The target is an Imm30 family immunity protein from Clostridium sp. DJ247, with the sequence: MSFKKEIFELREITAEEFGDAEAFIEIYEYLWDNADNSIIADLCSVFNDNMSFDSLIGNFNEMILDIASRCGLESGMIEITKGTPRMLPQGKEWAIRMHKLILNSEPYNNFYINAIKKVDETTRRVIVDILNQIKKQQPNEYSNKVDKILEQVC

The starting design is a helical minibinder of 70 residues: SFMREQYDIAERLVDAPLEELEEEAREAARDHYRSRSDLYALNEEELERMVDSVVDDVILLREQIKERRQ

The site on the target is rich in acidic residues, including Asp20, Glu22, Glu29, Asp54, Glu62 and Asp66. Among them lie nonpolar surfaces formed by Phe18, Ile25, Tyr28, Trp32, Phe53 and Leu56. All structures and effects described here come from computational prediction, not measurement, and real binding may differ. Each variant is compared with the parent sequence, the best design up to that point.

## Variant 1: positions 32 and 64

The binder changes are histidine 32 to phenylalanine and glutamine 64 to tyrosine. His32, in helix 2, hydrogen-bonds to target Glu62. Gln64, in helix 3, bonds to the backbone of target Phe18, Gly19 and Ala21 and rests on Phe53. The modelled interaction gets much weaker. Phe32 lies against target Asn59, while Tyr64 bonds only to target Asp20. Losing well-placed hydrogen bonds is the likely cause, though the two changes cannot be separated.

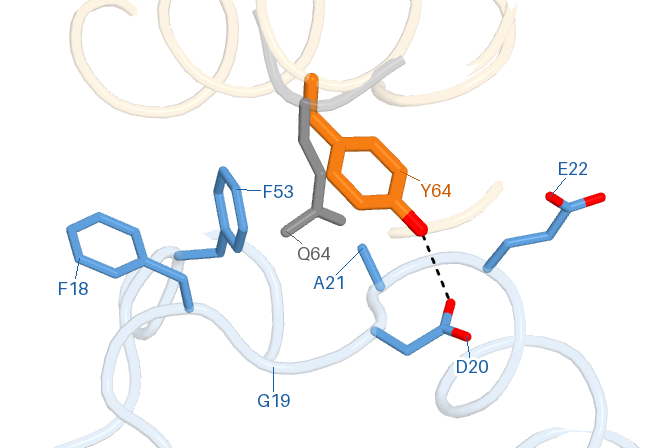
Glutamine 64 to tyrosine near target Phe18, Gly19, Asp20 and Ala21, with the old side chain gray, the new one orange and target residues blue. Only one of the repeated predictions is pictured each time, with dashes for its possible hydrogen bonds; a bond that most other predictions lack is treated as absent in the text.

## Variant 2: positions 4 and 68

This variant changes arginine 4 to serine and arginine 68 to methionine. Arg4, in helix 1, contacts target Ile25 and forms a salt bridge with Glu29. Arg68, in helix 3, pairs with target Asp20 and Glu22. Predicted binding is about the same. Ser4 hardly reaches the target, and Met68 rests on Asp20. These salt bridges may add little, perhaps because water competes for the charged groups.

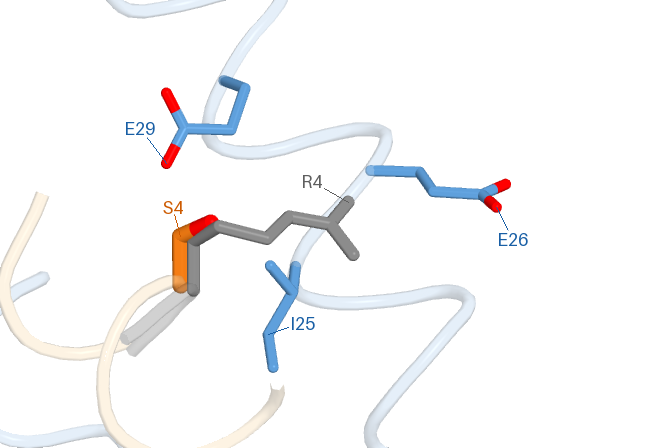
Arginine 4 to serine, with target Ile25, Glu26 and Glu29.

## Variant 3: positions 7 and 36

Tyrosine 7 to isoleucine is paired with arginine 36 to serine. Tyr7, in helix 1, lies against target Glu22 and Ile25 and hydrogen-bonds to the former. Arg36, in a loop, forms salt bridges with target Glu62 and Asp66. The variant is expected to be a weaker binder. Ile7 keeps the packing without the hydrogen bond, and Ser36 makes no lasting contact. The cost may come from losing the aromatic ring, the loop's charge pairs, or both.

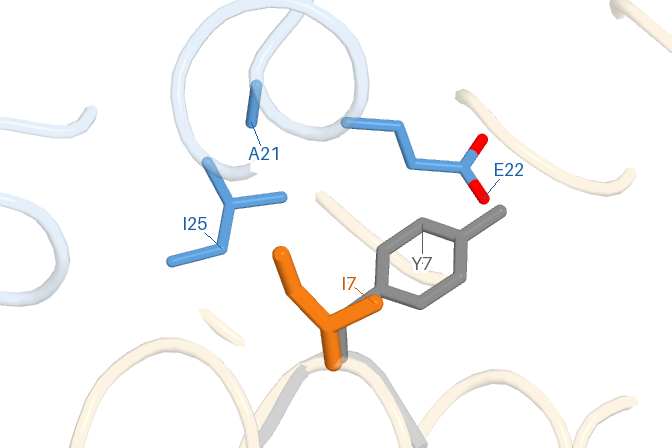
Tyrosine 7 to isoleucine beside target Ala21, Glu22 and Ile25.

## Variant 4: positions 1 and 60

The changes are serine 1 to threonine and leucine 60 to glutamate. The N-terminal Ser1 touches target Tyr28 and hydrogen-bonds to Glu29, while Leu60, in helix 3, sits against target Phe18 and Phe53. The modelled interaction is essentially unchanged. Thr1 retains only Tyr28, Glu60 retains only Phe53, and binder Gln64 loses its bond to Phe18. Position 60 may be exposed enough to accommodate a charge.

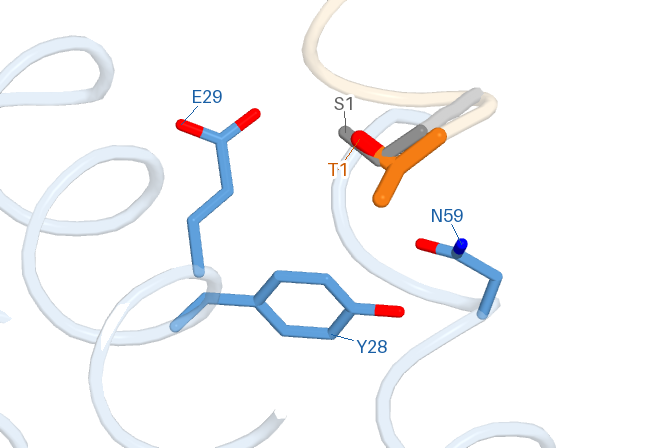
Serine 1 to threonine, with target Tyr28, Glu29 and Asn59.

## Variant 5: positions 3 and 60

Here methionine 3 to leucine accompanies leucine 60 to glutamate. Met3, in helix 1, contacts target Phe24, Ile25, Tyr28, Ile57 and Asn59, and Leu60 meets target Phe18 and Phe53. Expected binding stays level. Leu3 settles against target Phe24, Ile25 and Leu56, and Glu60 reaches both Phe18 and Phe53. The particular shape of methionine appears unnecessary here.

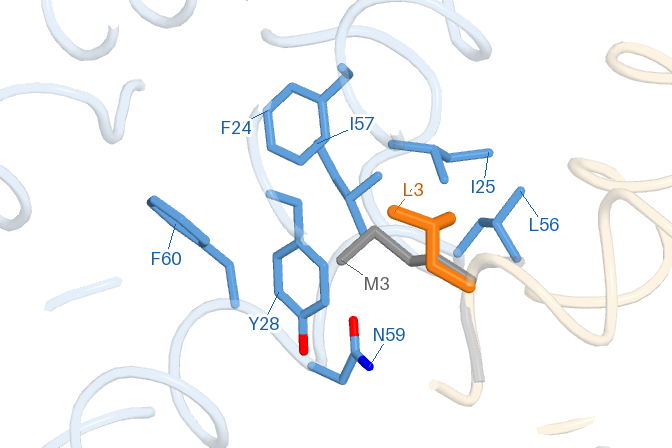
Methionine 3 to leucine among target Phe24, Ile25, Tyr28, Leu56 and Ile57.

## Variant 6: positions 7 and 68

This variant changes tyrosine 7 to histidine and arginine 68 to phenylalanine. Both original residues engage target Glu22, with Tyr7 also touching Ile25 and Arg68 also pairing with Asp20. The modelled interaction holds steady. His7 reproduces the hydrogen bond and packing of tyrosine, whereas Phe68 has no stable partner. A smaller aromatic ring seems sufficient at position 7, and the salt bridges at 68 again look dispensable.

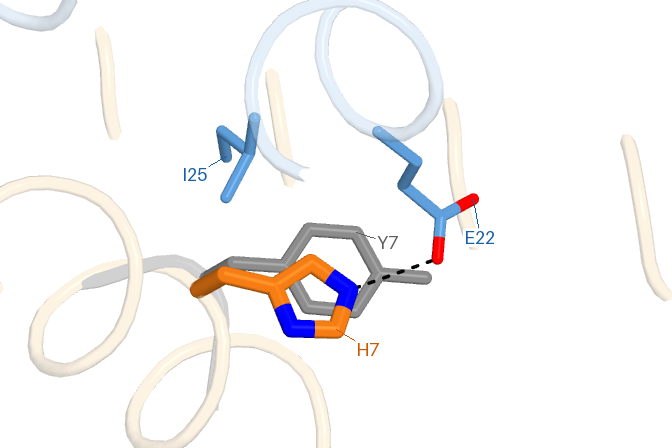
Tyrosine 7 to histidine beside target Glu22 and Ile25.

## Variant 7: positions 3 and 36

Methionine 3 to tyrosine is combined with arginine 36 to alanine. Met3 occupies the patch around target Phe24 and Ile25, and Arg36 pairs with target Glu62 and Asp66. The variant is expected to bind about as well as the parent sequence. Tyr3 spreads across target Ala21, Phe24, Ile25, Leu56 and Ile57, while Ala36 loses contact. Either the Arg36 salt bridges matter little, or new contacts offset their loss, including those of binder Tyr40 and Ala41 with target Asn104.

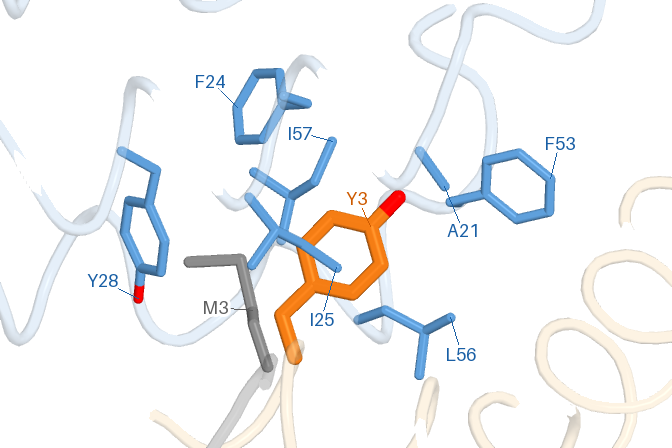
Methionine 3 to tyrosine, with target Ala21, Phe24, Ile25, Leu56 and Ile57.

## Variant 8: positions 2 and 68

The changes are phenylalanine 2 to leucine and arginine 68 to lysine. Phe2, at the start of helix 1, rests on target Asn59, and Arg68 pairs with target Asp20 and Glu22. The modelled interaction gets much stronger, and this variant becomes the parent sequence.

Leu2 only grazes Asn59, and Lys68 keeps both salt bridges, so the direct contacts do not explain the gain. Elsewhere, binder Gln6 gains a hydrogen bond to target Ser55, and binder Asp57 gains one to the backbone of target Asp54. A smaller residue at position 2 may let the binder seat differently, but neither change is tested alone.

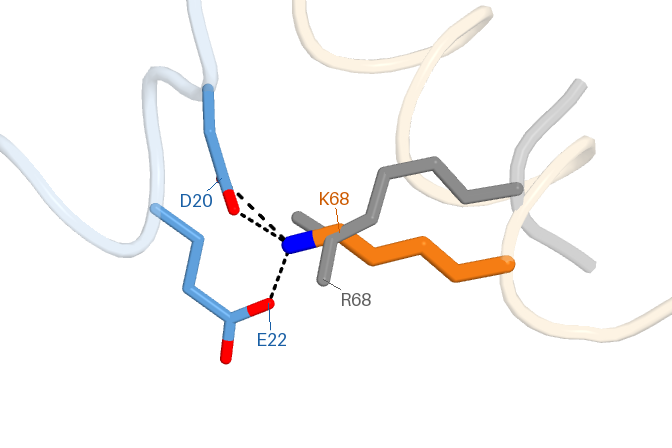
Arginine 68 to lysine beside target Asp20 and Glu22.

## Variant 9: positions 38 and 60

This variant changes aspartate 38 to asparagine and leucine 60 to threonine. The backbone of loop residue Asp38 hydrogen-bonds to target Ser105, and Leu60 touches target Phe18 and Phe53. A weaker binder is expected. Thr60 keeps both contacts, but Asn38 only brushes target Asn104 and Ser105. Binder Arg36 also loses target Asp66, and binder Leu39 loses target Glu62. Since position 60 has already tolerated glutamate, a disturbed loop is the likelier explanation.

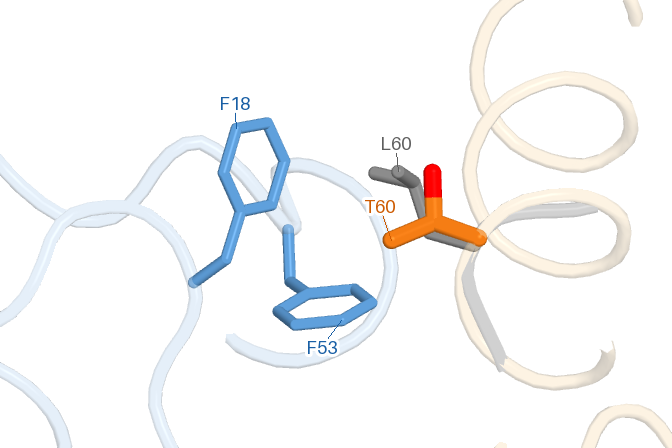
Leucine 60 to threonine, with target Phe18 and Phe53.

## Variant 10: positions 6 and 40

Glutamine 6 to leucine is paired with tyrosine 40 to arginine. Gln6, in helix 1, hydrogen-bonds to target Ser55. Tyr40, in the loop, bonds to target Glu62 and lies against it and Leu101. The modelled interaction gets weaker. Leu6 scarcely meets Ser55, and Arg40 finds no steady partner despite the acidic surface. Binder Leu39 also loses target Asn104 and Tyr108. Both the missing hydrogen bonds and looser loop packing may contribute.

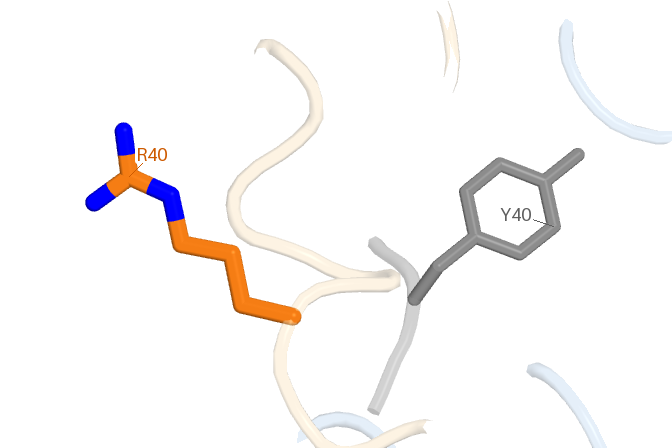
Tyrosine 40 to arginine, with the old binder overlaid on the new pose and no target residue near enough to draw.

## Variant 11: positions 1 and 53

The changes are serine 1 to glycine and serine 53 to valine. In this parent sequence Ser1 touches target Tyr28, while Ser53, in helix 3, only skims target Asp54 and Ser55. Little changes in predicted binding. Gly1 makes no lasting contact, and Val53 rests against Asp54. Both contacts may be peripheral, or the loss and gain may cancel.

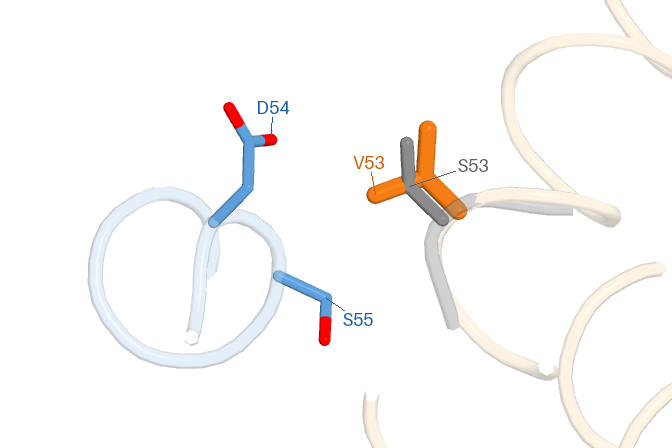
Serine 53 to valine beside target Asp54 and Ser55.

## Variant 12: positions 3 and 61

This variant changes methionine 3 to glycine and leucine 61 to isoleucine. Met3 now contacts target Phe24, Ile25, Tyr28, Leu56 and Asn59, and its backbone bonds to Asn59. Leu61, in helix 3, touches target Ala21 and Phe53. The variant is expected to be a stronger binder, and both changes are carried forward.

The backbone of Gly3 hydrogen-bonds to both Tyr28 and Asn59, and Ile61 adds target Leu56 to its contacts. Binder Ser1 leaves Tyr28 for target Glu29 and Trp32. Removing a side chain may let the N-terminal backbone approach more closely while isoleucine takes over the packing on Leu56, although the share of each change is unknown.

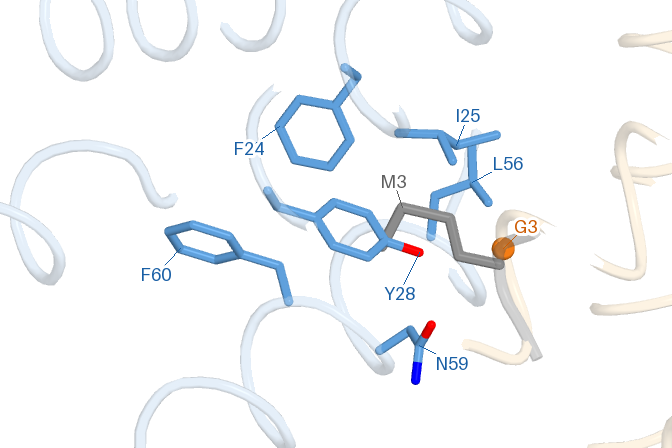
Methionine 3 to glycine, with target Phe24, Ile25, Tyr28, Leu56 and Asn59.

## Variant 13: positions 32 and 61

Histidine 32 to phenylalanine is combined with isoleucine 61 to glutamate. His32 hydrogen-bonds to target Glu62, and Ile61 sits among target Ala21, Phe53 and Leu56. The modelled interaction gets far weaker. Phe32 touches Glu62 but cannot hydrogen-bond to it, and Glu61 loses Leu56. A charge on this nonpolar patch is probably costly. Phe32 is also suspect, since both variants containing it fall sharply.

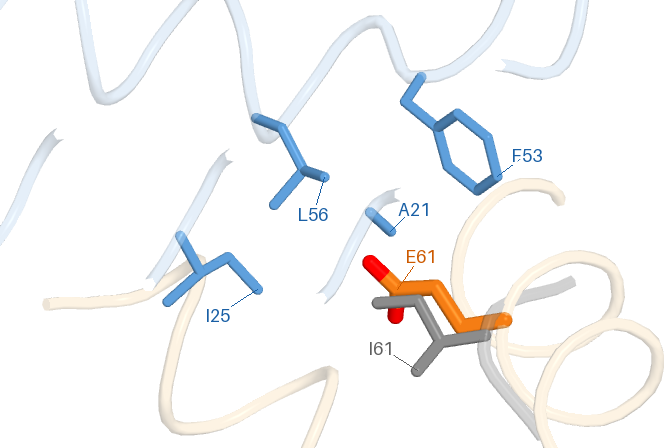
Isoleucine 61 to glutamate among target Ala21, Ile25, Phe53 and Leu56.

## Variant 14: positions 60 and 68

The changes are leucine 60 to alanine and lysine 68 to tyrosine. Leu60 lies against target Phe18 and Phe53, and Lys68 forms salt bridges with target Asp20 and Glu22. Expected binding is comparable to that of the parent sequence. Ala60 still touches both rings, while Tyr68 only just reaches Asp20. Neither bulk at position 60 nor charge at 68 appears essential.

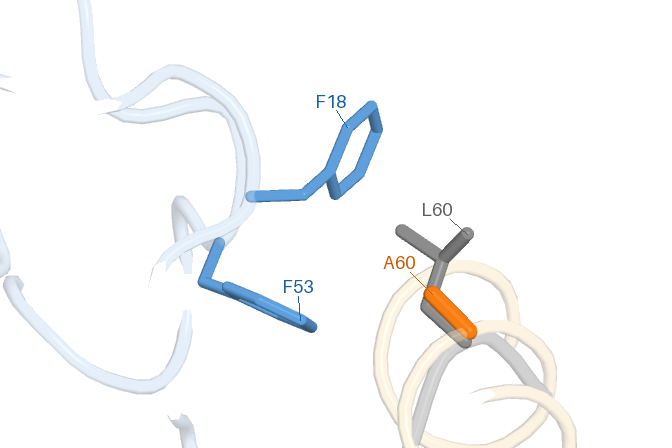
Leucine 60 to alanine beside target Phe18 and Phe53.

## Variant 15: positions 7 and 68

Here tyrosine 7 to phenylalanine accompanies lysine 68 to arginine. Tyr7 touches and hydrogen-bonds to target Glu22, and Lys68 pairs with target Asp20 and Glu22. The modelled interaction stays about the same. Phe7 remains against Glu22, suggesting that the hydroxyl is dispensable, and Arg68 keeps both salt bridges. Tolerance of arginine hints that Leu2 matters more than Lys68 in variant 8, without proving it.

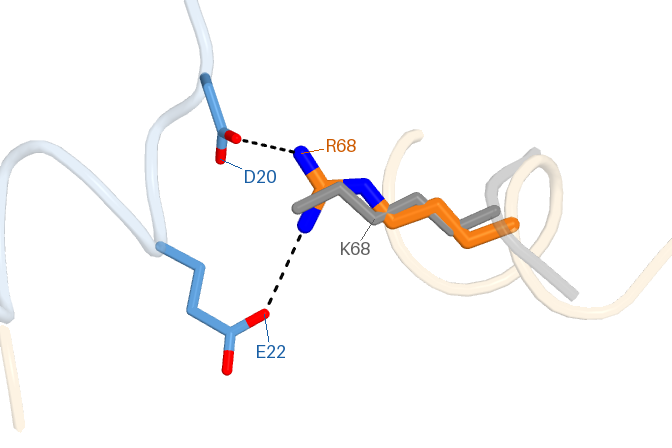
Lysine 68 to arginine, with target Asp20 and Glu22.

## Variant 16: positions 6 and 64

This variant changes glutamine 6 to aspartate and glutamine 64 to tryptophan. Gln6 hydrogen-bonds to target Ser55, and Gln64 to the backbone of target Phe18, Gly19 and Ala21. The result is expected to be a much weaker binder. Asp6 keeps its bond, but Trp64 offers only packing, against target Asp20, Ala21, Glu22 and Phe53. As in variant 1, a ring seems a poor substitute for an amide that both donates and accepts hydrogen bonds. The charge of Asp6 near an acidic surface may add to the loss.

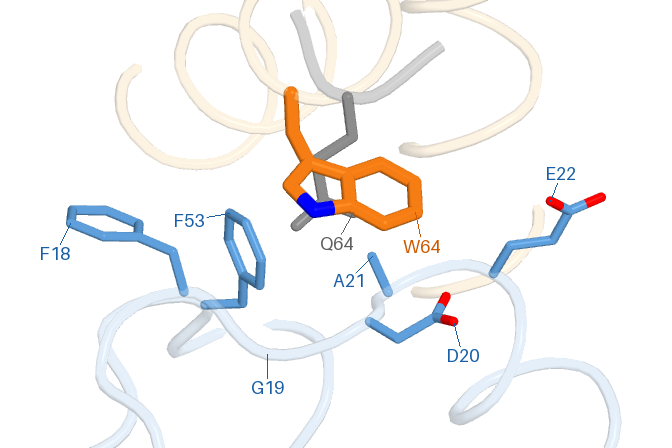
Glutamine 64 to tryptophan, with target Phe18 through Glu22 and Phe53.

## Variant 17: positions 1 and 4

Serine 1 to leucine is paired with arginine 4 to tyrosine. Ser1 hydrogen-bonds to target Glu29 and touches Trp32, while Arg4 pairs with Glu29 and contacts target Ile25. The modelled interaction gets weaker. Leu1 rests on target Tyr28 and Trp32, and Tyr4 on Glu29, but binder Leu2 and Gly3 lose their backbone hydrogen bonds to the target. Because small replacements at both positions are tolerated in earlier parent sequences, the added bulk may be displacing the N-terminus.

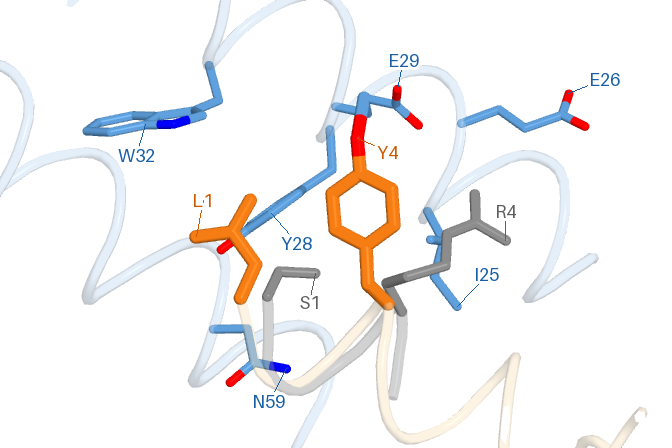
Serine 1 to leucine and arginine 4 to tyrosine, with target Ile25, Tyr28, Glu29, Trp32 and Asn59.

## The resulting design

The best design is variant 12, which carries phenylalanine 2 to leucine, methionine 3 to glycine, leucine 61 to isoleucine and arginine 68 to lysine. Its interface is predicted with confidence, and it is expected to be a much stronger binder than the starting design.

Its sequence is: SLGREQYDIAERLVDAPLEELEEEAREAARDHYRSRSDLYALNEEELERMVDSVVDDVILIREQIKEKRQ

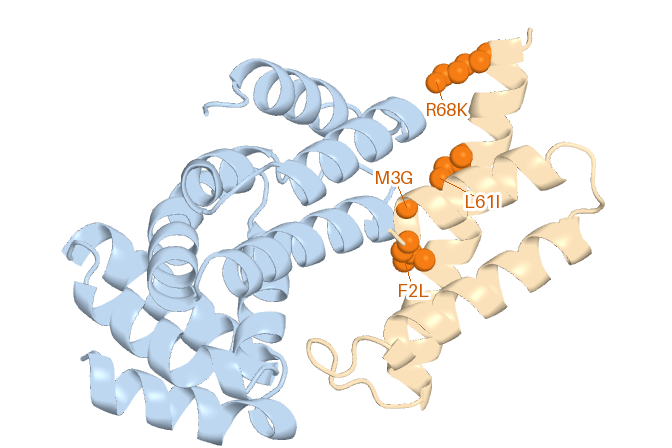
The final complex, with the target pale blue, the binder pale orange and side chains that differ from the start as orange spheres.

## What the predictions favor

Since every variant carries two changes, preferences at single positions remain inferences. At the binder's N-terminus, the predictions favor a small residue at position 1, followed by Leu2 and Gly3, with the backbone hydrogen-bonded to target Tyr28 and Asn59. They also favor glutamine at 6, facing target Ser55, and an aromatic ring at 7, against target Glu22.

In the middle of the binder, they favor His32 and Tyr40 as hydrogen-bond donors to target Glu62, with Asp38 and Leu39 holding the loop against target Ser105 and Asn104. In helix 3, they favor nonpolar isoleucine at 61, against target Ala21, Phe53 and Leu56, and the amide of Gln64 for the backbone of target Phe18, Gly19 and Ala21. Binder Asp57 bonds to target Asp54 and Ser55 but is never varied. Positions 60 and 68 accept a wide range of side chains.

The changes to avoid, on these predictions, are phenylalanine at 32, large aromatic residues at 64, a negative charge at 61, bulky hydrophobic residues at 1 and 4 together, and replacements that loosen the loop at 38 to 40. Although the site is acidic, well-placed hydrogen bonds and close fit appear to count for more in the modelled interaction than salt bridges do.